The site on this bacterial nitroreductase domain-containing protein posed a mixed chemical problem: hydrophobic and aromatic side chains lay among backbone groups able to form hydrogen bonds, with charged helices alongside. A 75-residue minibinder had to cover the greasy parts without stranding the polar ones. All structures and binding changes described here were computational predictions, not experimental observations.

Target sequence: MADHSERERNKARKRVNDHMSRYLKSGGEDGHIWGGAPTLLLTTIGRESGNPNTTPLIYGRDGNHYILVASRSGAPRNPGWYRNLSKTPDVEIQIKTCHVPARARTATPEEKPALWSIMANIWPPFLEYQSRTDRDIPVVVLEVKR

Starting binder, the initial lead: EKPTNIEVIIKGMDYLNEDEKMVKKINELGKEGLSWAEFEKIIKKESSKKLNIDLEDYDLSLFYVYIYLVWKELQ

The first candidate combined the binder edits Ile6Met, Ile10Tyr, Ala37Arg and Leu62Asp, and its predicted affinity was far lower. No reliable complex emerged. The binder's Leu62 had rested against the target's Met20, Leu24, Trp34 and Pro56, where burying a carboxylate would probably be costly, though the other edits may have contributed.

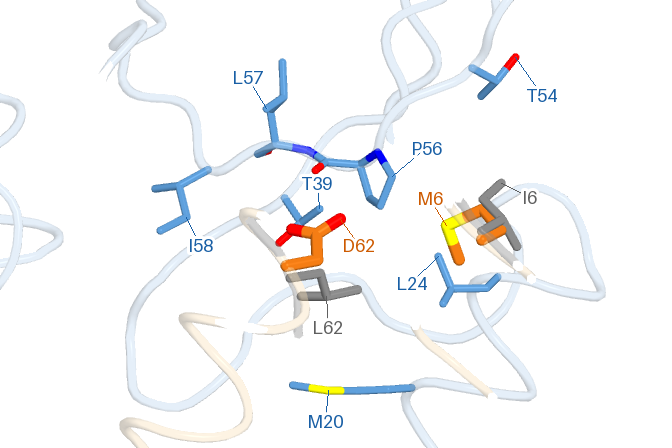
Leu62Asp and Ile6Met are overlaid on the earlier pose near target Met20, Leu24 and Pro56, with old side chains gray, new ones orange and target residues blue. Only one of the repeated predictions is pictured each time, with dashes for its possible hydrogen bonds; the text goes by what most predictions agree on, which may be fewer bonds.

Pro3Met, Trp36Phe, Ser61Glu and Val70Ile together were predicted to improve binding, and this candidate became the current lead. In the binder's fourth helix, Ser61 had only grazed a target strand, whereas glutamate lay against Leu57 and Ile58 and hydrogen-bonded to the Ile58 backbone. Position 36 shifted from target Pro125 to Tyr129, Ile70 stayed against target Arg13, and Met3 had no lasting contact. The backbone bond was a plausible, though unisolated, source of the gain.

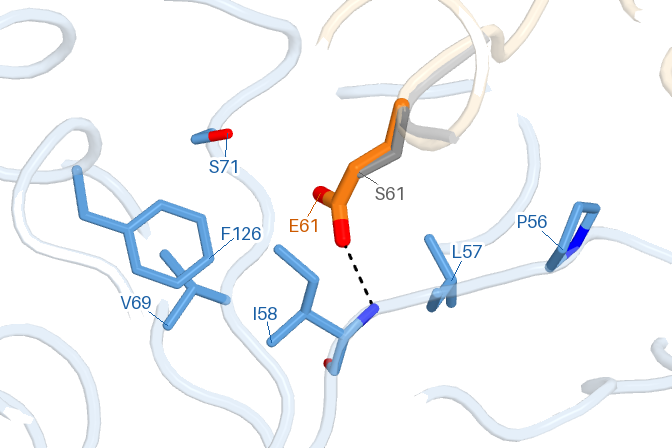
Ser61Glu is shown beside target Pro56, Leu57 and Ile58.

A candidate carrying Ile6Asn, Glu40Trp and Glu61Met scored far below the current lead. It could not be placed with confidence. Methionine could not replace Glu61's backbone bond, nor tryptophan Glu40's salt bridge to target Arg132, and asparagine seemed ill suited to target Leu24 and Pro56.

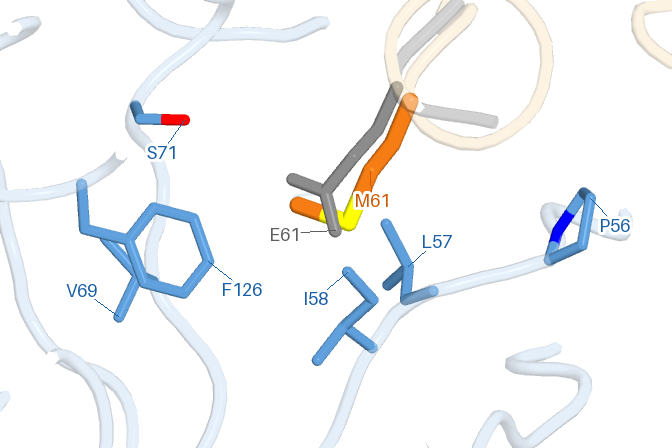
Glu61Met is shown with target Leu57, Ile58 and Ser71.

With Ile10Val, Asp59Lys and Leu74Thr, predicted affinity was much lower, and the binding mode was uncertain. Asp59, in a binder loop, had hydrogen-bonded to the backbone of target Gly80 and Trp81. A short carboxylate suits backbone amides, and a long, positive lysine presumably could not substitute.

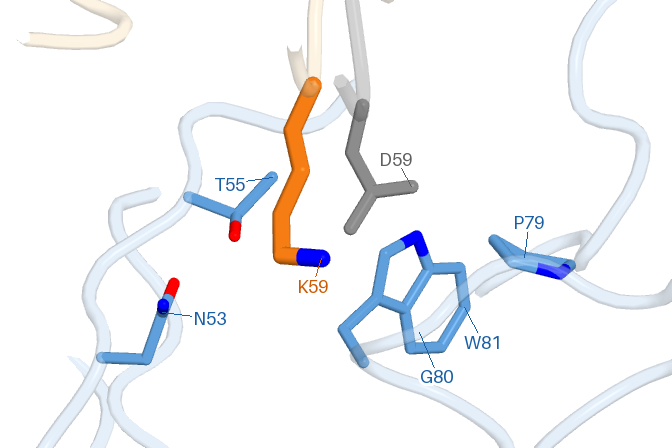
Asp59Lys appears beside target Pro79, Gly80 and Trp81.

Ile9Leu, Asp14Leu and Leu62Phe were predicted to impair binding. Leu9 preserved the contacts with target Leu24 and Pro56, and position 14 remained marginal. Phe62 reached target Thr39 but left Leu24, while the binder's Asn5 and Met13 lost hydrogen bonds, suggesting that the larger ring had shifted the fit.

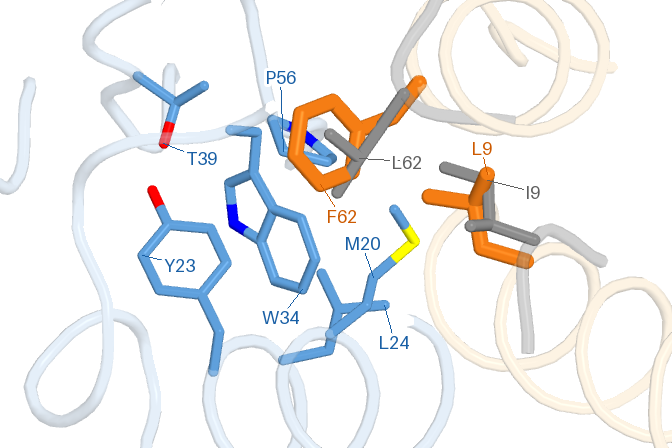
Leu62Phe and Ile9Leu are shown among target Met20, Leu24, Trp34 and Pro56.

The candidate with Ile10Phe, Ala37Asp and Leu62Tyr scored below the current lead. Tyr62 gave up target Tyr23 and Leu24 for Thr39, much as phenylalanine had left Leu24, and Phe10 exchanged target Lys25 for Ser21. Asp37 formed a salt bridge with target Arg132 but also approached Glu128, whose like charge may have offset the attraction.

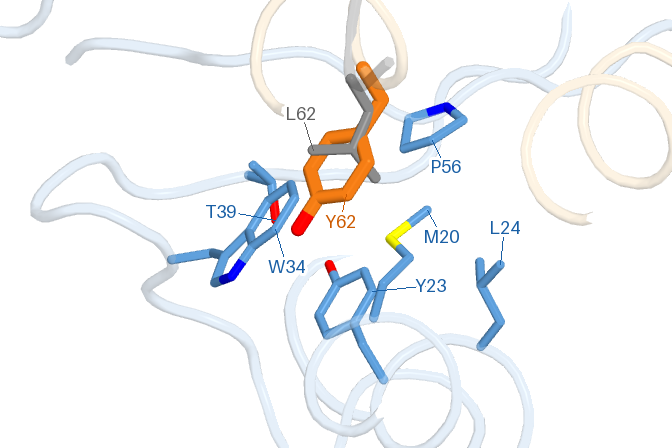
Leu62Tyr is shown with target Tyr23, Leu24, Trp34 and Thr39.

Asn5Ser, Glu61Ile, Val65Thr and Ile70Met lowered predicted affinity sharply. Without a dependable structure, only the old contacts offered clues. Isoleucine could not make Glu61's side-chain hydrogen bond, serine might not reach Asn5's partner, target Thr55, and threonine brought a hydroxyl where Val65 had met target Ile58 and Trp123.

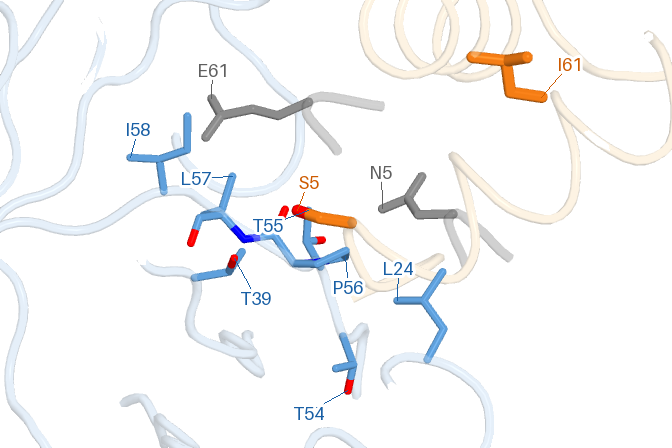
Glu61Ile and Asn5Ser are overlaid on the earlier pose near target Thr55, Leu57 and Ile58.

Lys31Arg, Glu61Phe, Leu62Asn and Ile70Asp were predicted to impair binding severely, leaving no convincing pose. This candidate removed both the carboxylate that bound the target's Ile58 backbone and the neighbouring leucine that filled its hydrophobic patch. Either loss might have mattered.

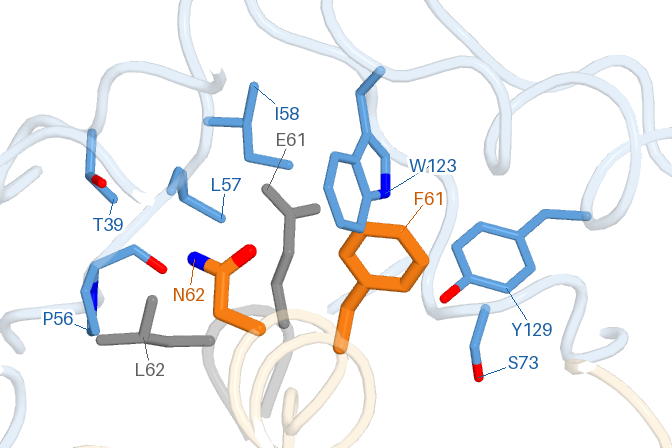
Leu62Asn and Glu61Phe are overlaid on the earlier pose near target Thr39, Pro56 and Ile58.

Asn17Gln, Asp59Leu and Val65Phe gave a candidate that scored far below the current lead. Gln17 gained a hydrogen bond to the target's Lys14 backbone, and Phe65 extended to target Trp34 and Ala37. Leu59, however, lost the bonds to target Gly80 and Trp81, and the binder's Glu56 lost its salt bridge to Arg72. Extra hydrophobic contact apparently did not compensate.

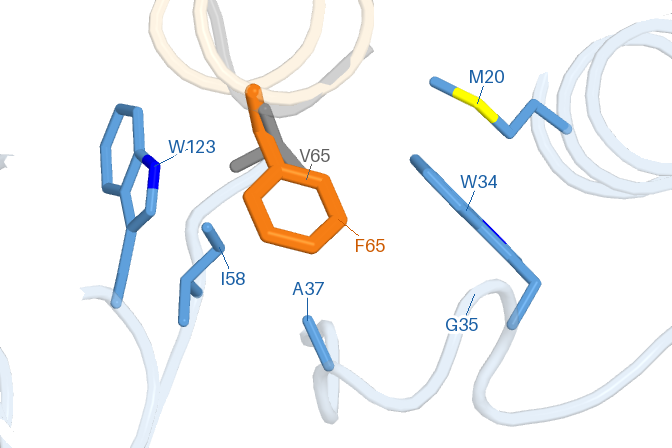
Val65Phe is shown among target Trp34, Ala37, Ile58 and Trp123.

Ile10Lys, Asn17Gln and Asn27Lys left predicted affinity essentially unchanged and were not kept. Lys10 traded contact with target Leu24 and Lys25 for a hydrogen bond to Ser21, and Gln17 again bound the target's Lys14 backbone. Lys27 lost the hydrogen bonds to target Asn10 and Arg13. Gains and losses may simply have balanced.

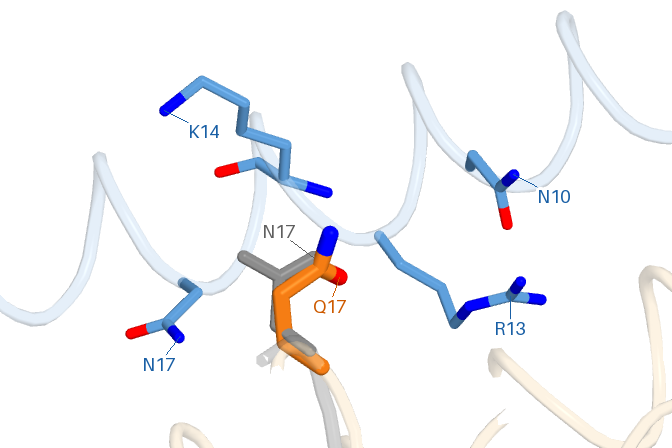
The binder's Asn17Gln appears beside target Arg13, Lys14 and Asn17.

Predicted affinity was lower with Ile9Glu, Asn17Tyr and Lys44Gln. Glu9 largely withdrew from target Leu24 and Pro56, as one would expect of a charge facing nonpolar groups. Gln44 escaped the like charge of target Arg132 but lost the hydrogen bond to Ser73. A new bond from Tyr17's backbone to target Asn10 seemingly fell short of making up the difference.

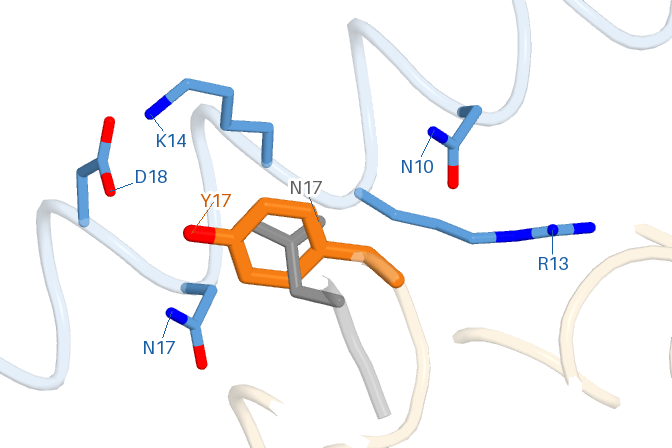
The binder's Asn17Tyr is shown with target Asn10, Lys14 and Asn17.

The combination of Ile6Asn, Leu62Ile and Val65Lys scored far below the current lead. Asn6 only skimmed target Leu24 and Pro56, and Ile62 lost target Tyr23 and Leu24, hinting that leucine's shape mattered as well as its hydrophobicity. Lys65 hydrogen-bonded to the backbone of target Trp34 and Ala37, but probably paid to bury its charge near Ile58 and Trp123.

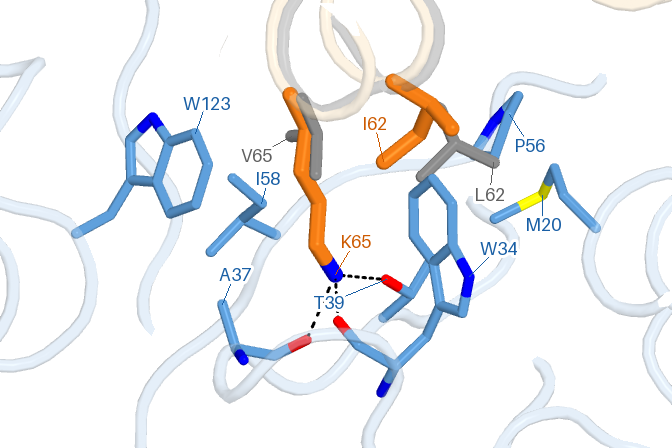
Leu62Ile and Val65Lys are shown among target Met20, Trp34, Ile58 and Trp123.

Ile6His, Phe36Val and Glu61Tyr were predicted to impair binding greatly, and no trustworthy complex resulted. Histidine added polarity beside target Leu24, valine removed the ring that had met target Tyr129, and tyrosine was unlikely to reproduce glutamate's hold on the target backbone.

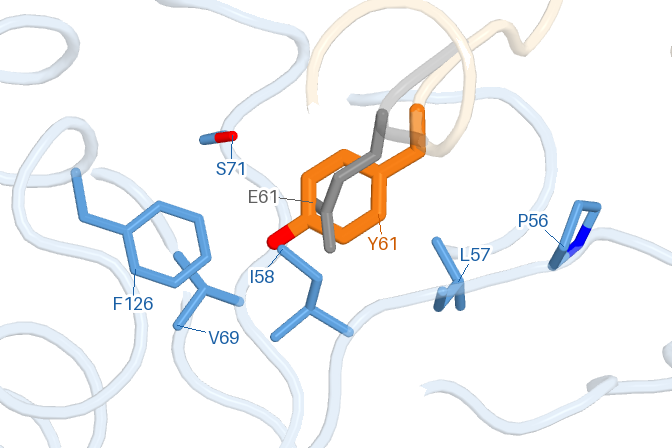
Glu61Tyr appears with target Leu57, Ile58 and Phe126.

For Phe36Trp, Ser47Val and Glu61Ser, predicted affinity was far lower. Two of these edits restored starting residues: Ser61 lost the backbone bond and close contact with target Ile58, and Trp36 merely brushed target Tyr129. Position 47 had no stable contact either way, which pointed to Glu61, Phe36 or both as valuable.

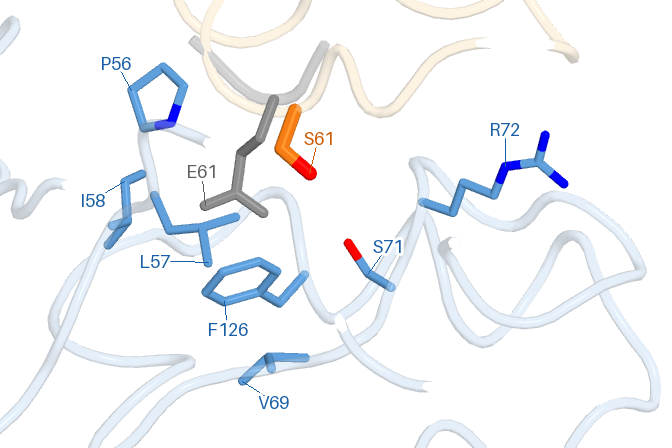
Glu61Ser is shown beside target Leu57, Ile58 and Arg72.

A candidate with Lys31Ile, Asp59His and Tyr68Trp scored far below the current lead. Its placement was unresolved. Histidine probably disrupted Asp59's bonds to the target backbone, and tryptophan may have crowded Tyr68's place against target Trp123 and Pro125. Lys31 had scarcely engaged the target.

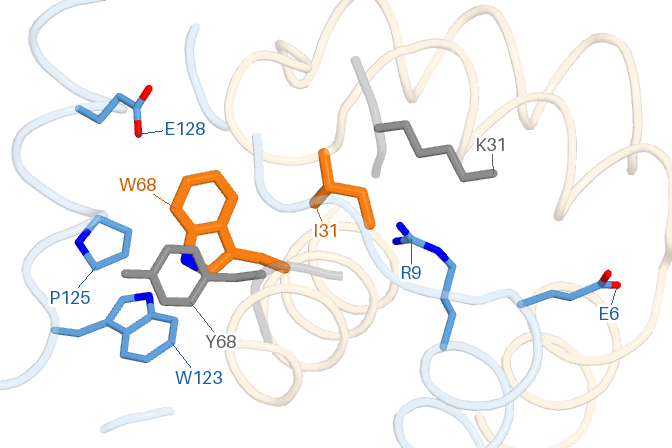
Tyr68Trp and Lys31Ile are shown with target Glu6, Trp123 and Pro125.

With Ile10Leu, Asn17Ser and Tyr64Ala, predicted affinity was higher, and all three passed into the current lead. Leu10 kept target Leu24 and Lys25 and added Ser21. The binder's Ser17 and Asp14 both hydrogen-bonded to the target's Asn17, while its Glu18 gained a salt bridge to target Lys14. Ala64 largely relinquished target Ser73. The smaller side chains may have let the binder's first helix settle better.

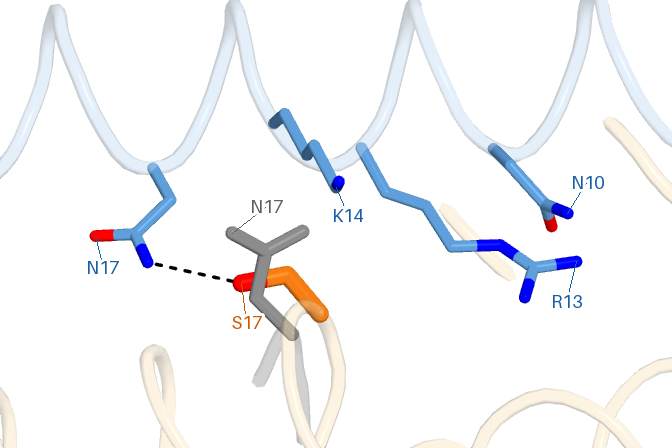
The binder's Asn17Ser appears beside target Arg13, Lys14 and Asn17.

Glu1Ser, Gly12Val and Ser47Val were predicted to improve binding, and this candidate became the current lead. None of these positions touched the target consistently, before or after, so their contacts did not explain the result. Replacing a helical glycine may have steadied the binder. Elsewhere, its Ser35 gained a hydrogen bond to target Glu128, and its Ala37 met target Tyr129.

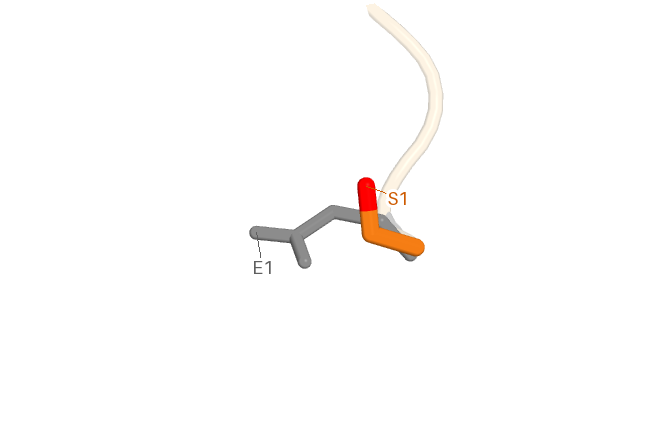
Glu1Ser is shown with no target residue near enough to draw.

That candidate was the best overall, with a confidently modelled interface and a predicted affinity far higher than the start's. It carried Glu1Ser, Pro3Met, Ile10Leu, Gly12Val, Asn17Ser, Trp36Phe, Ser47Val, Ser61Glu, Tyr64Ala and Val70Ile.

Final binder: SKMTNIEVILKVMDYLSEDEKMVKKINELGKEGLSFAEFEKIIKKEVSKKLNIDLEDYDLELFAVYIYLIWKELQ

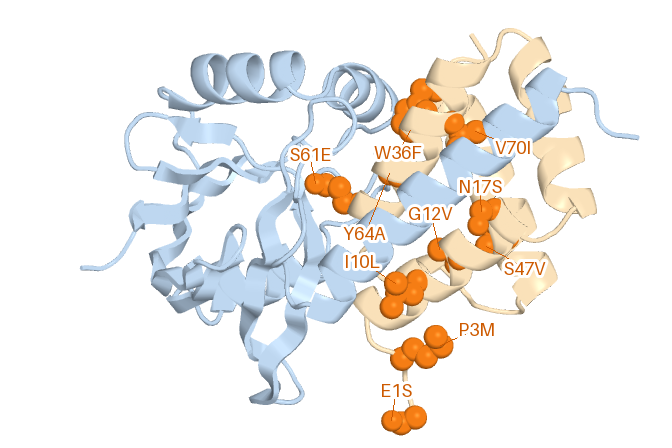
The final complex shows the target in pale blue and the binder in pale orange, with side chains that differ from the start as orange spheres.

Because edits always came in groups, the preferences at single positions remained inferences. The predictions favored a compact hydrophobic centre on the binder: Leu62 against target Met20, Leu24, Trp34 and Pro56, Val65 against target Ile58 and Trp123, and aliphatic residues at 6, 9 and, less strictly, 10 around target Leu24. Beside it they favored two carboxylates that engaged the target backbone, Asp59 at Gly80 and Trp81, and Glu61 at Ile58. At the rim, the best design set a small polar Ser17 against target Asn17, Phe36 and Glu40 against target Tyr129, and glutamates 18, 56 and 73 opposite target Lys14, Arg72 and Arg13. The predictions argued against replacing either backbone-binding carboxylate, putting charged or polar groups at binder positions 6, 9, 62 or 65, or enlarging 62 or 65 to aromatic rings, even where doing so added contacts.